The target is phenylethanolamine N-methyltransferase.

Target sequence: MPPAAPREPWQEKEQRLRGRLRRILPIDVHLADPLGAPLHPPADALLSTFCLEAVSPDRAAFGRALVNVGSMLRPGGHALLLGALGESFYLAGAARLPVVPLDEDGVRGALSDAGFTLRDFRSYAMPPALRTGVDDVDGVFFVHAQKPLEG

Starting minibinder: MKKKRRLLILVDYEPLKHGVKPFISPRFERFLRELAKDIIEEEERSGRVPPAAYAFEFEFDDDDN

Structure prediction before any mutation:
């Protein structure tokens, strides 16, 4: 059994990842084809961080976004989601941007309704010491979800 | 031909432009902003309503070392 590869510094990992970038595309997660056309081949994994609740006007739209981004994953593909609980806004530059407030049960239900198998779900309350006034987040969630295999 | 693996990373336009989500690694957030720099600058110059989000598409080989 070969030894494990040496650990690389963060700079080397960033350079390697930069070399693997193919495209940066606008995406509308509320379209059935979020990239404007089906992805061929579909993605093996999707990572979304504090995105879907911030681009969705309500919880139904959040649920539809999960269905739509799920359509970009191959059968058995993985979604890794980080997001905010209870958030209704955040500040970005001069803008005050709306966020749909989610709760844990709502996130779990939306994932189930979108056909995902939930592999891991964790949530944490926002400690008061981390509150900065740039948002009204109550907590954060971490999700590992998997699209079912065909058949 | 070797099998390739595809990863999508979804990021909102406004945090990508301003970098305001403190729960994400500041280095990774800065990295994504640098990758999207030209797109962000063009959206600002155009005056058009920017898209709400971007997808970063990465591709790896199975034996990528």
């Amino acid at each position: 059994m070969p030894p494990a590869a040496p650990r690389e510094p963060w700079q080397e990992k960033e350079q390697r990842l930069r070399g693997r970038l193919r495209r940066i595309l606008p995406i509308d997660v509320h379209l059935a084809d979020p990239l404007g056309a089906p992805l061929h081949p579909p993605a093996d994994a999707l990572l979304s961080t504090f995105c879907l609740e911030a681009v969705s006007p309500d919880r139904a739209a959040f649920g539809r976004a999960l269905v739509n981004v799920g359509s970009m994953l191959r059968p058995g593909g993985h979604a890794l989601l980080l997001g905010a609980l209870g958030e209704s806004f955040y500040l970005a530059g001069a803008a005050r941007l709306p966020v749909v407030p989610l709760d844990e049960d709502g996130v779990r239900g939306a994932l189930s309704d979108a056909g995902f198998t939930l592999r891991d779900f964790r949530s944490y309350a926002m400690p008061p010491a981390l509150r900065t006034g740039v948002d009204d987040v109550d907590g954060v969630f971490f999700v590992h979800a998997q699209k079912p295999l065909e058949g | 031909m070797k099998k390739k693996r595809r990863l999508l990373i979804l990021v909102d336009y406004e945090p990508l432009k301003h970098g305001v989500k403190p729960f994400i690694s500041p280095r990774f957030e800065r990295f994504l902003r640098e990758l999207a720099k030209d797109i962000i600058e063009e959206e600002e110059r155009s005056g058009r309503v920017p898209p709400a989000a971007y997808a970063f598409e990465f591709e790896f080989d199975d034996d990528d070392n």

Every structure here is computed, and every effect on binding comes from a computational interface score rather than an experiment.

Problem: What does R6→G + V20→I + A55→Q do to the starting binder?

Solution: It brings a large predicted loss, so the start remains the incumbent. Glycine keeps the backbone hydrogen bonds to target D44 and A45 but gives up arginine's side-chain contacts with L39, P41 and A43. On the binder's second strand, Q55 pairs with target R22 and R23 instead of L25, while helical I20 moves from target A92 to Y90 and V134. Lost packing and altered strand pairing are both plausible causes.

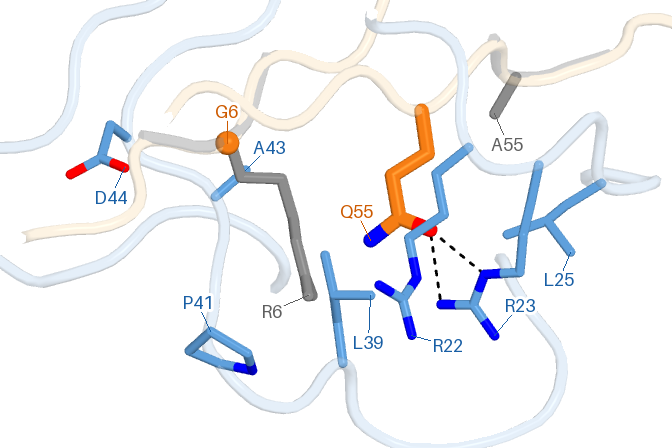
R6→G and A55→Q near target R22, R23, L25, L39 and P41, with old side chains gray, new ones orange and target residues blue. These views use one predicted model apiece and draw its polar contacts as dashes; the description keeps to bonds found in a majority of the models.

Problem: How does R5→H + R6→F + R27→Y fare?

Solution: This candidate comes out behind in the prediction. The pose shifts, and the binder's first strand appears to slip by a residue: H5 takes over the backbone bonds to target D44 and A45, while F6 lies against target A45, L46 and L47. Binder Y27 gains fuller contact with target W10, but the slip may cost more than that offers.

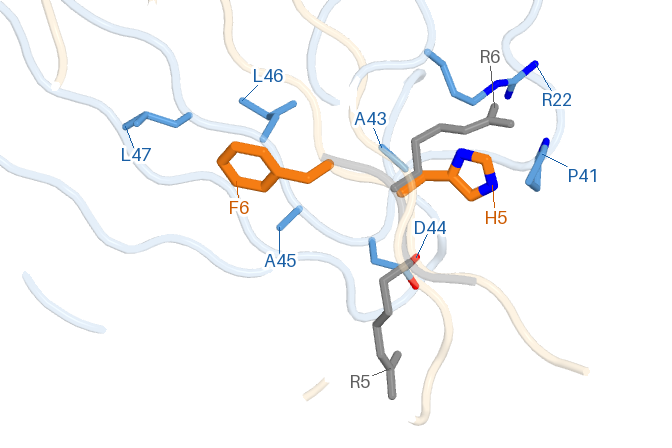
R6→F and R5→H beside target P41 and A43 through L47.

Problem: What happens with P15→H + F23→Y?

Solution: The predicted gain is large, and this becomes the incumbent. In the binder's first helix, H15 touches target Y90 as proline did. In the second, F23 lay among target F50, M126, V137 and V140; tyrosine keeps M126 and adds a hydrogen bond to D135. Binder K21 also gains a salt bridge to that aspartate. A hydroxyl-bearing ring probably suits this meeting of hydrophobic and acidic surface, though neither mutation is tested alone.

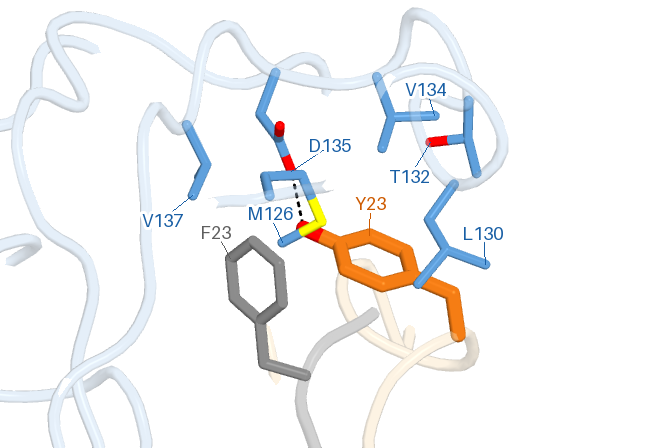
F23→Y near target M126, D135 and V137, with the old binder overlaid on the new pose.

Problem: Where does E14→K + L35→Y + P51→Q land?

Solution: It is far inferior to the incumbent by the score. Binder K14 still touches target Y90 and L97, Q51 still meets target P26, and Y35 adds target I24 to leucine's partners, R18 and L21. These contacts do not explain the loss. The reversed charge, bulkier helix residue or looser loop could each contribute.

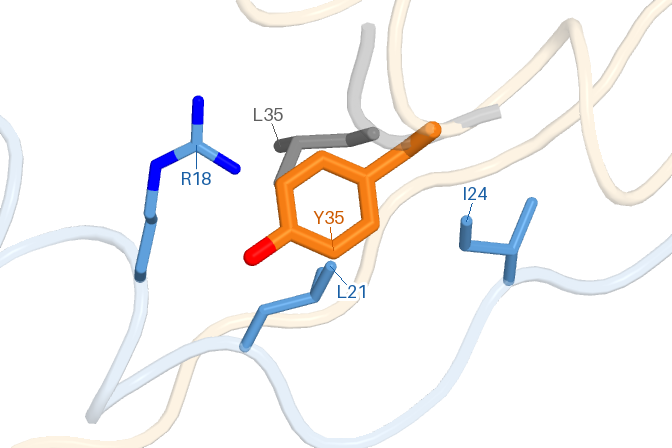
L35→Y beside target R18, L21 and I24.

Problem: What is the effect of L10→G + E14→N?

Solution: The predicted effect is negative. L10, on the binder's first strand, nestles among target I27, L46, S48 and V69; glycine retains only the backbone bond to L47. Binder N14 keeps glutamate's neighbors, so emptying that largely hydrophobic site is the likelier cause.

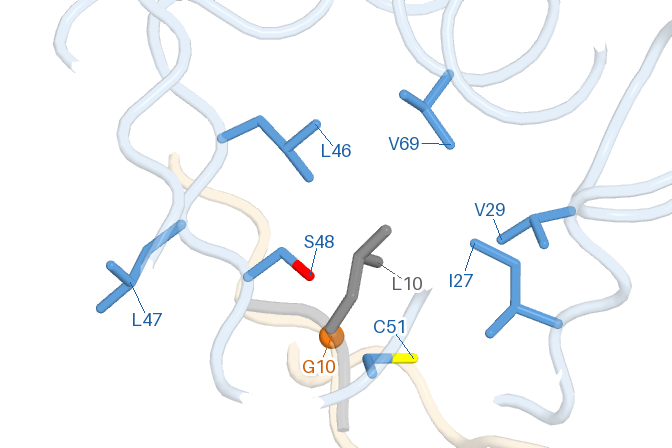
L10→G among target I27, L46, L47, S48 and V69.

Problem: How does R6→K + F56→W compare with the incumbent?

Solution: The pair is predicted to be harmful. Binder K6 preserves most of arginine's contacts but drops a hydrogen bond to the target H40 backbone. W56 covers target L21 and I24, as phenylalanine did. Farther off, binder D12 and E14 lose interactions with target Y90. Neither mutation can be singled out.

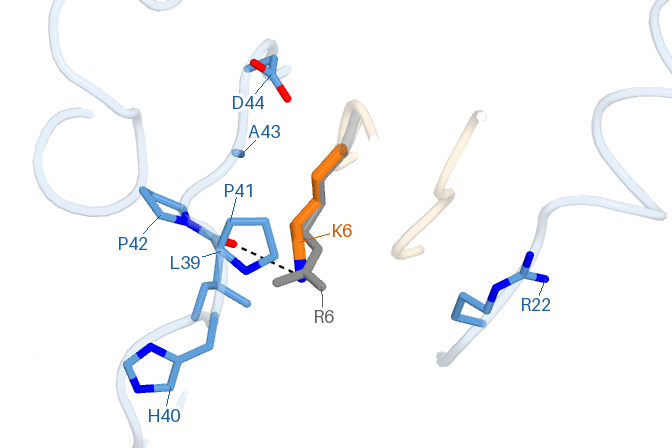
R6→K beside target L39, H40, P41 and A43.

Problem: What about H18→T + I24→V + E57→D?

Solution: The prediction is essentially unchanged, and the incumbent stays. Each smaller side chain keeps its main job: binder T18 touches target A92, V24 meets target F50, and D57 holds the salt bridge to target R23, although it no longer leans on R22. Modest shortening seems tolerable here.

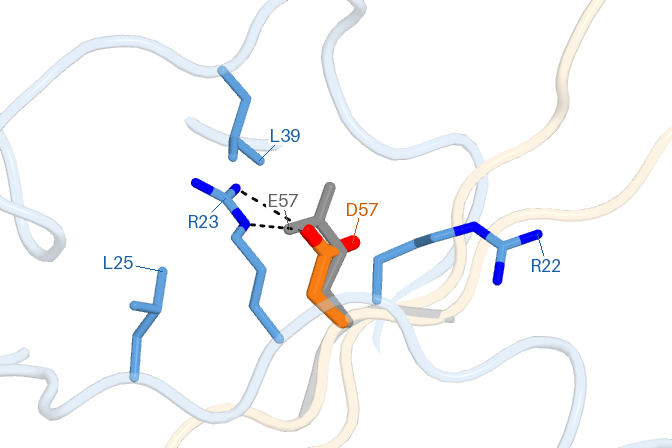
E57→D near target R22 and R23.

Problem: What follows from L35→I + Y54→F + F58→S?

Solution: A large predicted loss follows. Binder F58 spanned target L17, R20 and L21, whereas serine reaches only R20, and binder F60 loses L17 as well. I35 leaves target R18 and only grazes L21 and I24. F54 retains tyrosine's contacts, which points to thinner hydrophobic cover on the target helix as the likely trouble.

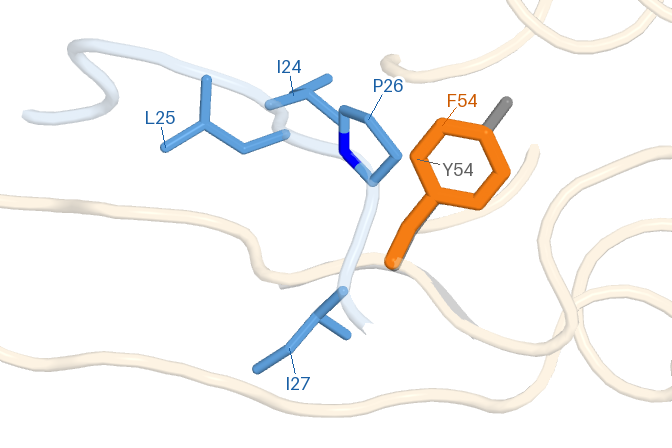
Y54→F against target I24, L25 and P26.

Problem: How does F28→A + A53→I + Y54→V turn out?

Solution: It is inferior by the score. Binder I53 gains contacts with target I27, V29, C51 and V55, but V54 gives up most of the ring's hold on target I24, L25 and P26. A28 loses a faint touch on target L47 and T49. Removing the aromatic rings may outweigh the added packing.

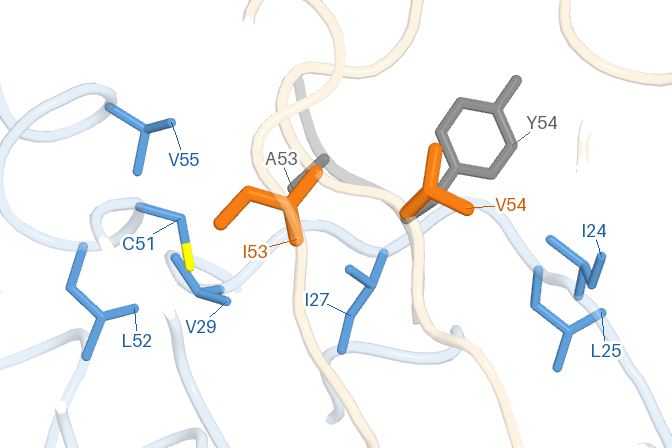
A53→I and Y54→V near target I24, L25, I27, V29, C51 and V55.

Problem: What does R6→K + H18→Y + F28→L change?

Solution: The set is predicted to be harmless, but it is not adopted. Binder K6 stays against target L39, P41 and A43 without arginine's hydrogen bonds to the H40 and P41 backbone. Y18 extends from target A92 to G93, and L28 remains marginal. These differences may be minor or may cancel.

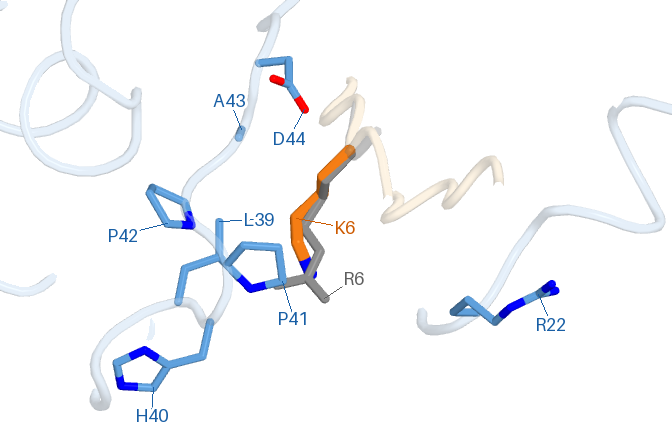
R6→K alongside the target loop from L39 to D44.

Problem: How does R5→Y + E43→N + A52→K perform?

Solution: It comes out ahead in the prediction and is carried forward. Binder Y5 rests on target D44 as arginine did, position 43 has no lasting target contact either way, and K52 makes less contact with target V55 than alanine did. Binder P22 newly meets target V134, but the contacts offer no clear explanation.

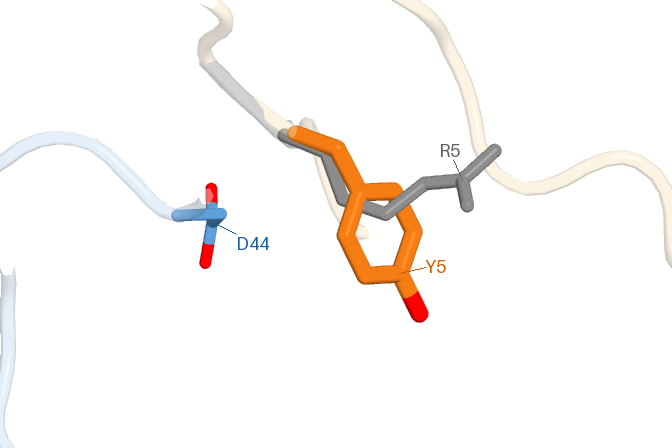
R5→Y next to target D44.

Problem: What comes of R6→K + P22→S + F31→L?

Solution: The predicted effect is positive, making this the incumbent. Compared with the preceding arginine, binder K6 adds contact with target L39 and a hydrogen bond to the H40 backbone. S22 releases target V134, which binder Y23 picks up, and L31 keeps phenylalanine's place against target E14, L17 and R18. Binder L10 also gains a backbone bond to target T49. Since R6→K has appeared in losing and neutral candidates too, lysine alone cannot take the credit.

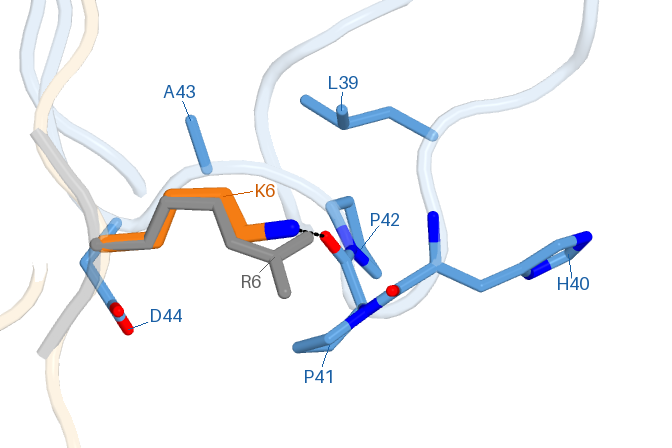
R6→K with target L39, H40, P41 and D44.

Problem: Where does R27→K + A55→V stand?

Solution: It is about level by the score and is set aside. Binder K27 keeps arginine's contact with target W10. V55 loses alanine's contact with target I27 but, unlike the earlier glutamine, preserves the backbone pairing with L25, which may matter more.

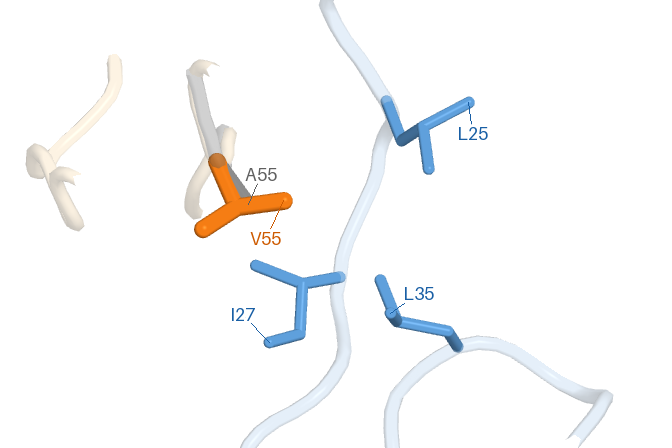
A55→V near target L25, I27 and L35.

Problem: What is the result of V20→M + Y23→K + E59→Y?

Solution: The result is a predicted loss. Binder K23 forms salt bridges with target E87 and D135 but abandons tyrosine's partners M126, L130 and V134. Both it and M20, formerly on target Y90, now touch target F50, while binder K21 loses F50 and E87. Y59 also forfeits the salt bridge to target R22. The new charge pairs apparently fail to repay what is lost.

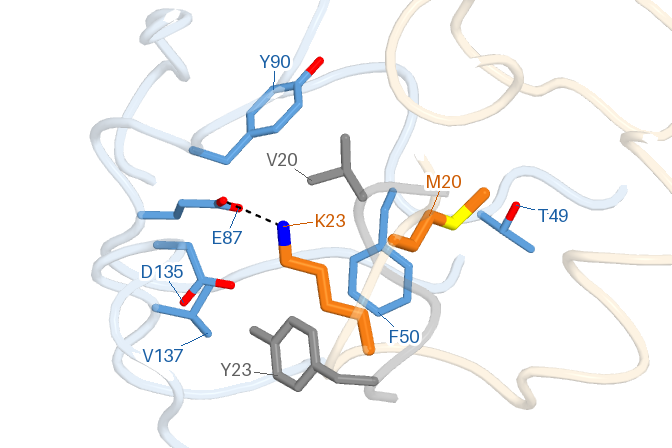
Y23→K and V20→M near target F50, E87, Y90 and D135, with the old binder overlaid on the new pose.

Problem: How does R30→E + L31→M + A53→S do?

Solution: The predicted effect is neutral, leaving the incumbent in place. Binder position 30 makes no lasting target contact, M31 keeps leucine's partners on the target helix, and S53 retains the backbone bond to target I27. Binder H15 loses its hold on target F50 at no evident net cost.

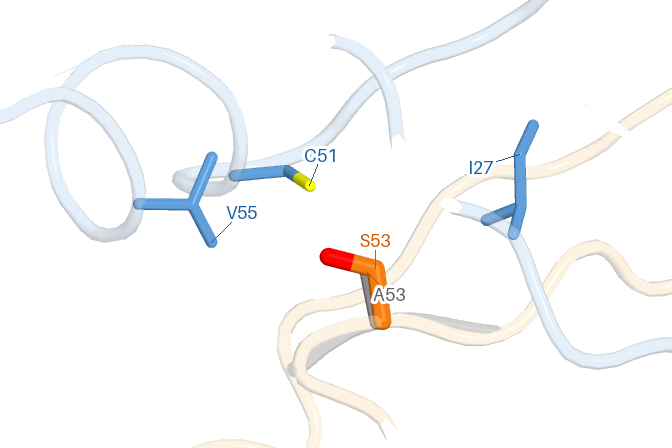
A53→S beside target I27, C51 and V55.

Problem: What does L7→H + L8→Q do?

Solution: It roughly ties in the prediction and is not kept. Binder H7 loses target L46 but retains A45, and Q8 loses target A43 but retains L39 and M72. The backbone bonds from position 8 to target A45 and L47 survive, perhaps explaining why polar replacements are tolerated.

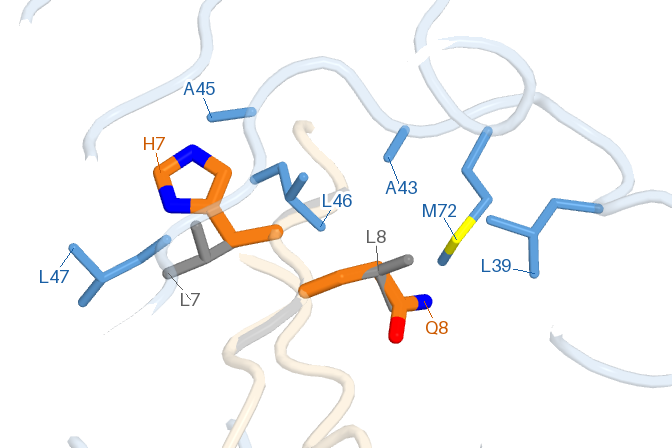
L8→Q and L7→H among target L39, A43, A45, L46 and M72.

The best design carries R5→Y + R6→K + P15→H + P22→S + F23→Y + F31→L + E43→N + A52→K. It is far superior to the start by the score, and its interface is predicted with confidence.

Final sequence: MKKKYKLLILVDYEHLKHGVKSYISPRFERLLRELAKDIIEENERSGRVPPKAYAFEFEFDDDDN

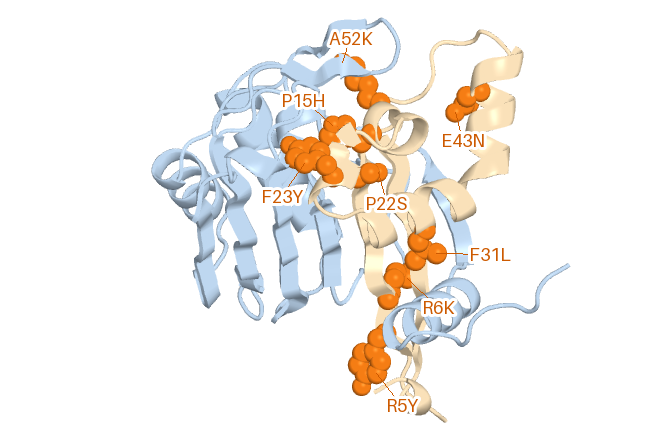
The final complex, with the target pale blue, the binder pale orange and side chains that differ from the start as orange spheres.

The predictions favor a binder whose strands pair with the target backbone: positions 6 to 10 along target D44 to T49, and 53 to 59 along target R20 to I27. On those strands they favor a long basic side chain at 6, leucine at 10, aromatic rings at 54 and 58, and acids at 57 and 59 facing target R23 and R22. In the binder's helices, they favor tyrosine at 23 between target M126 and D135, lysine at 21 near target E87 and D135, and, against the target helix, leucine at 35 with a hydrophobic residue at 31.

Binder positions 7, 8, 18 and 30 look more forgiving. Because mutations come in groups, these preferences are inferences, as is what to avoid: glycine at 6 or 10, small residues at 54 or 58, lysine in place of the ring at 23, reshaping L35, and anything that shifts the strand pairing.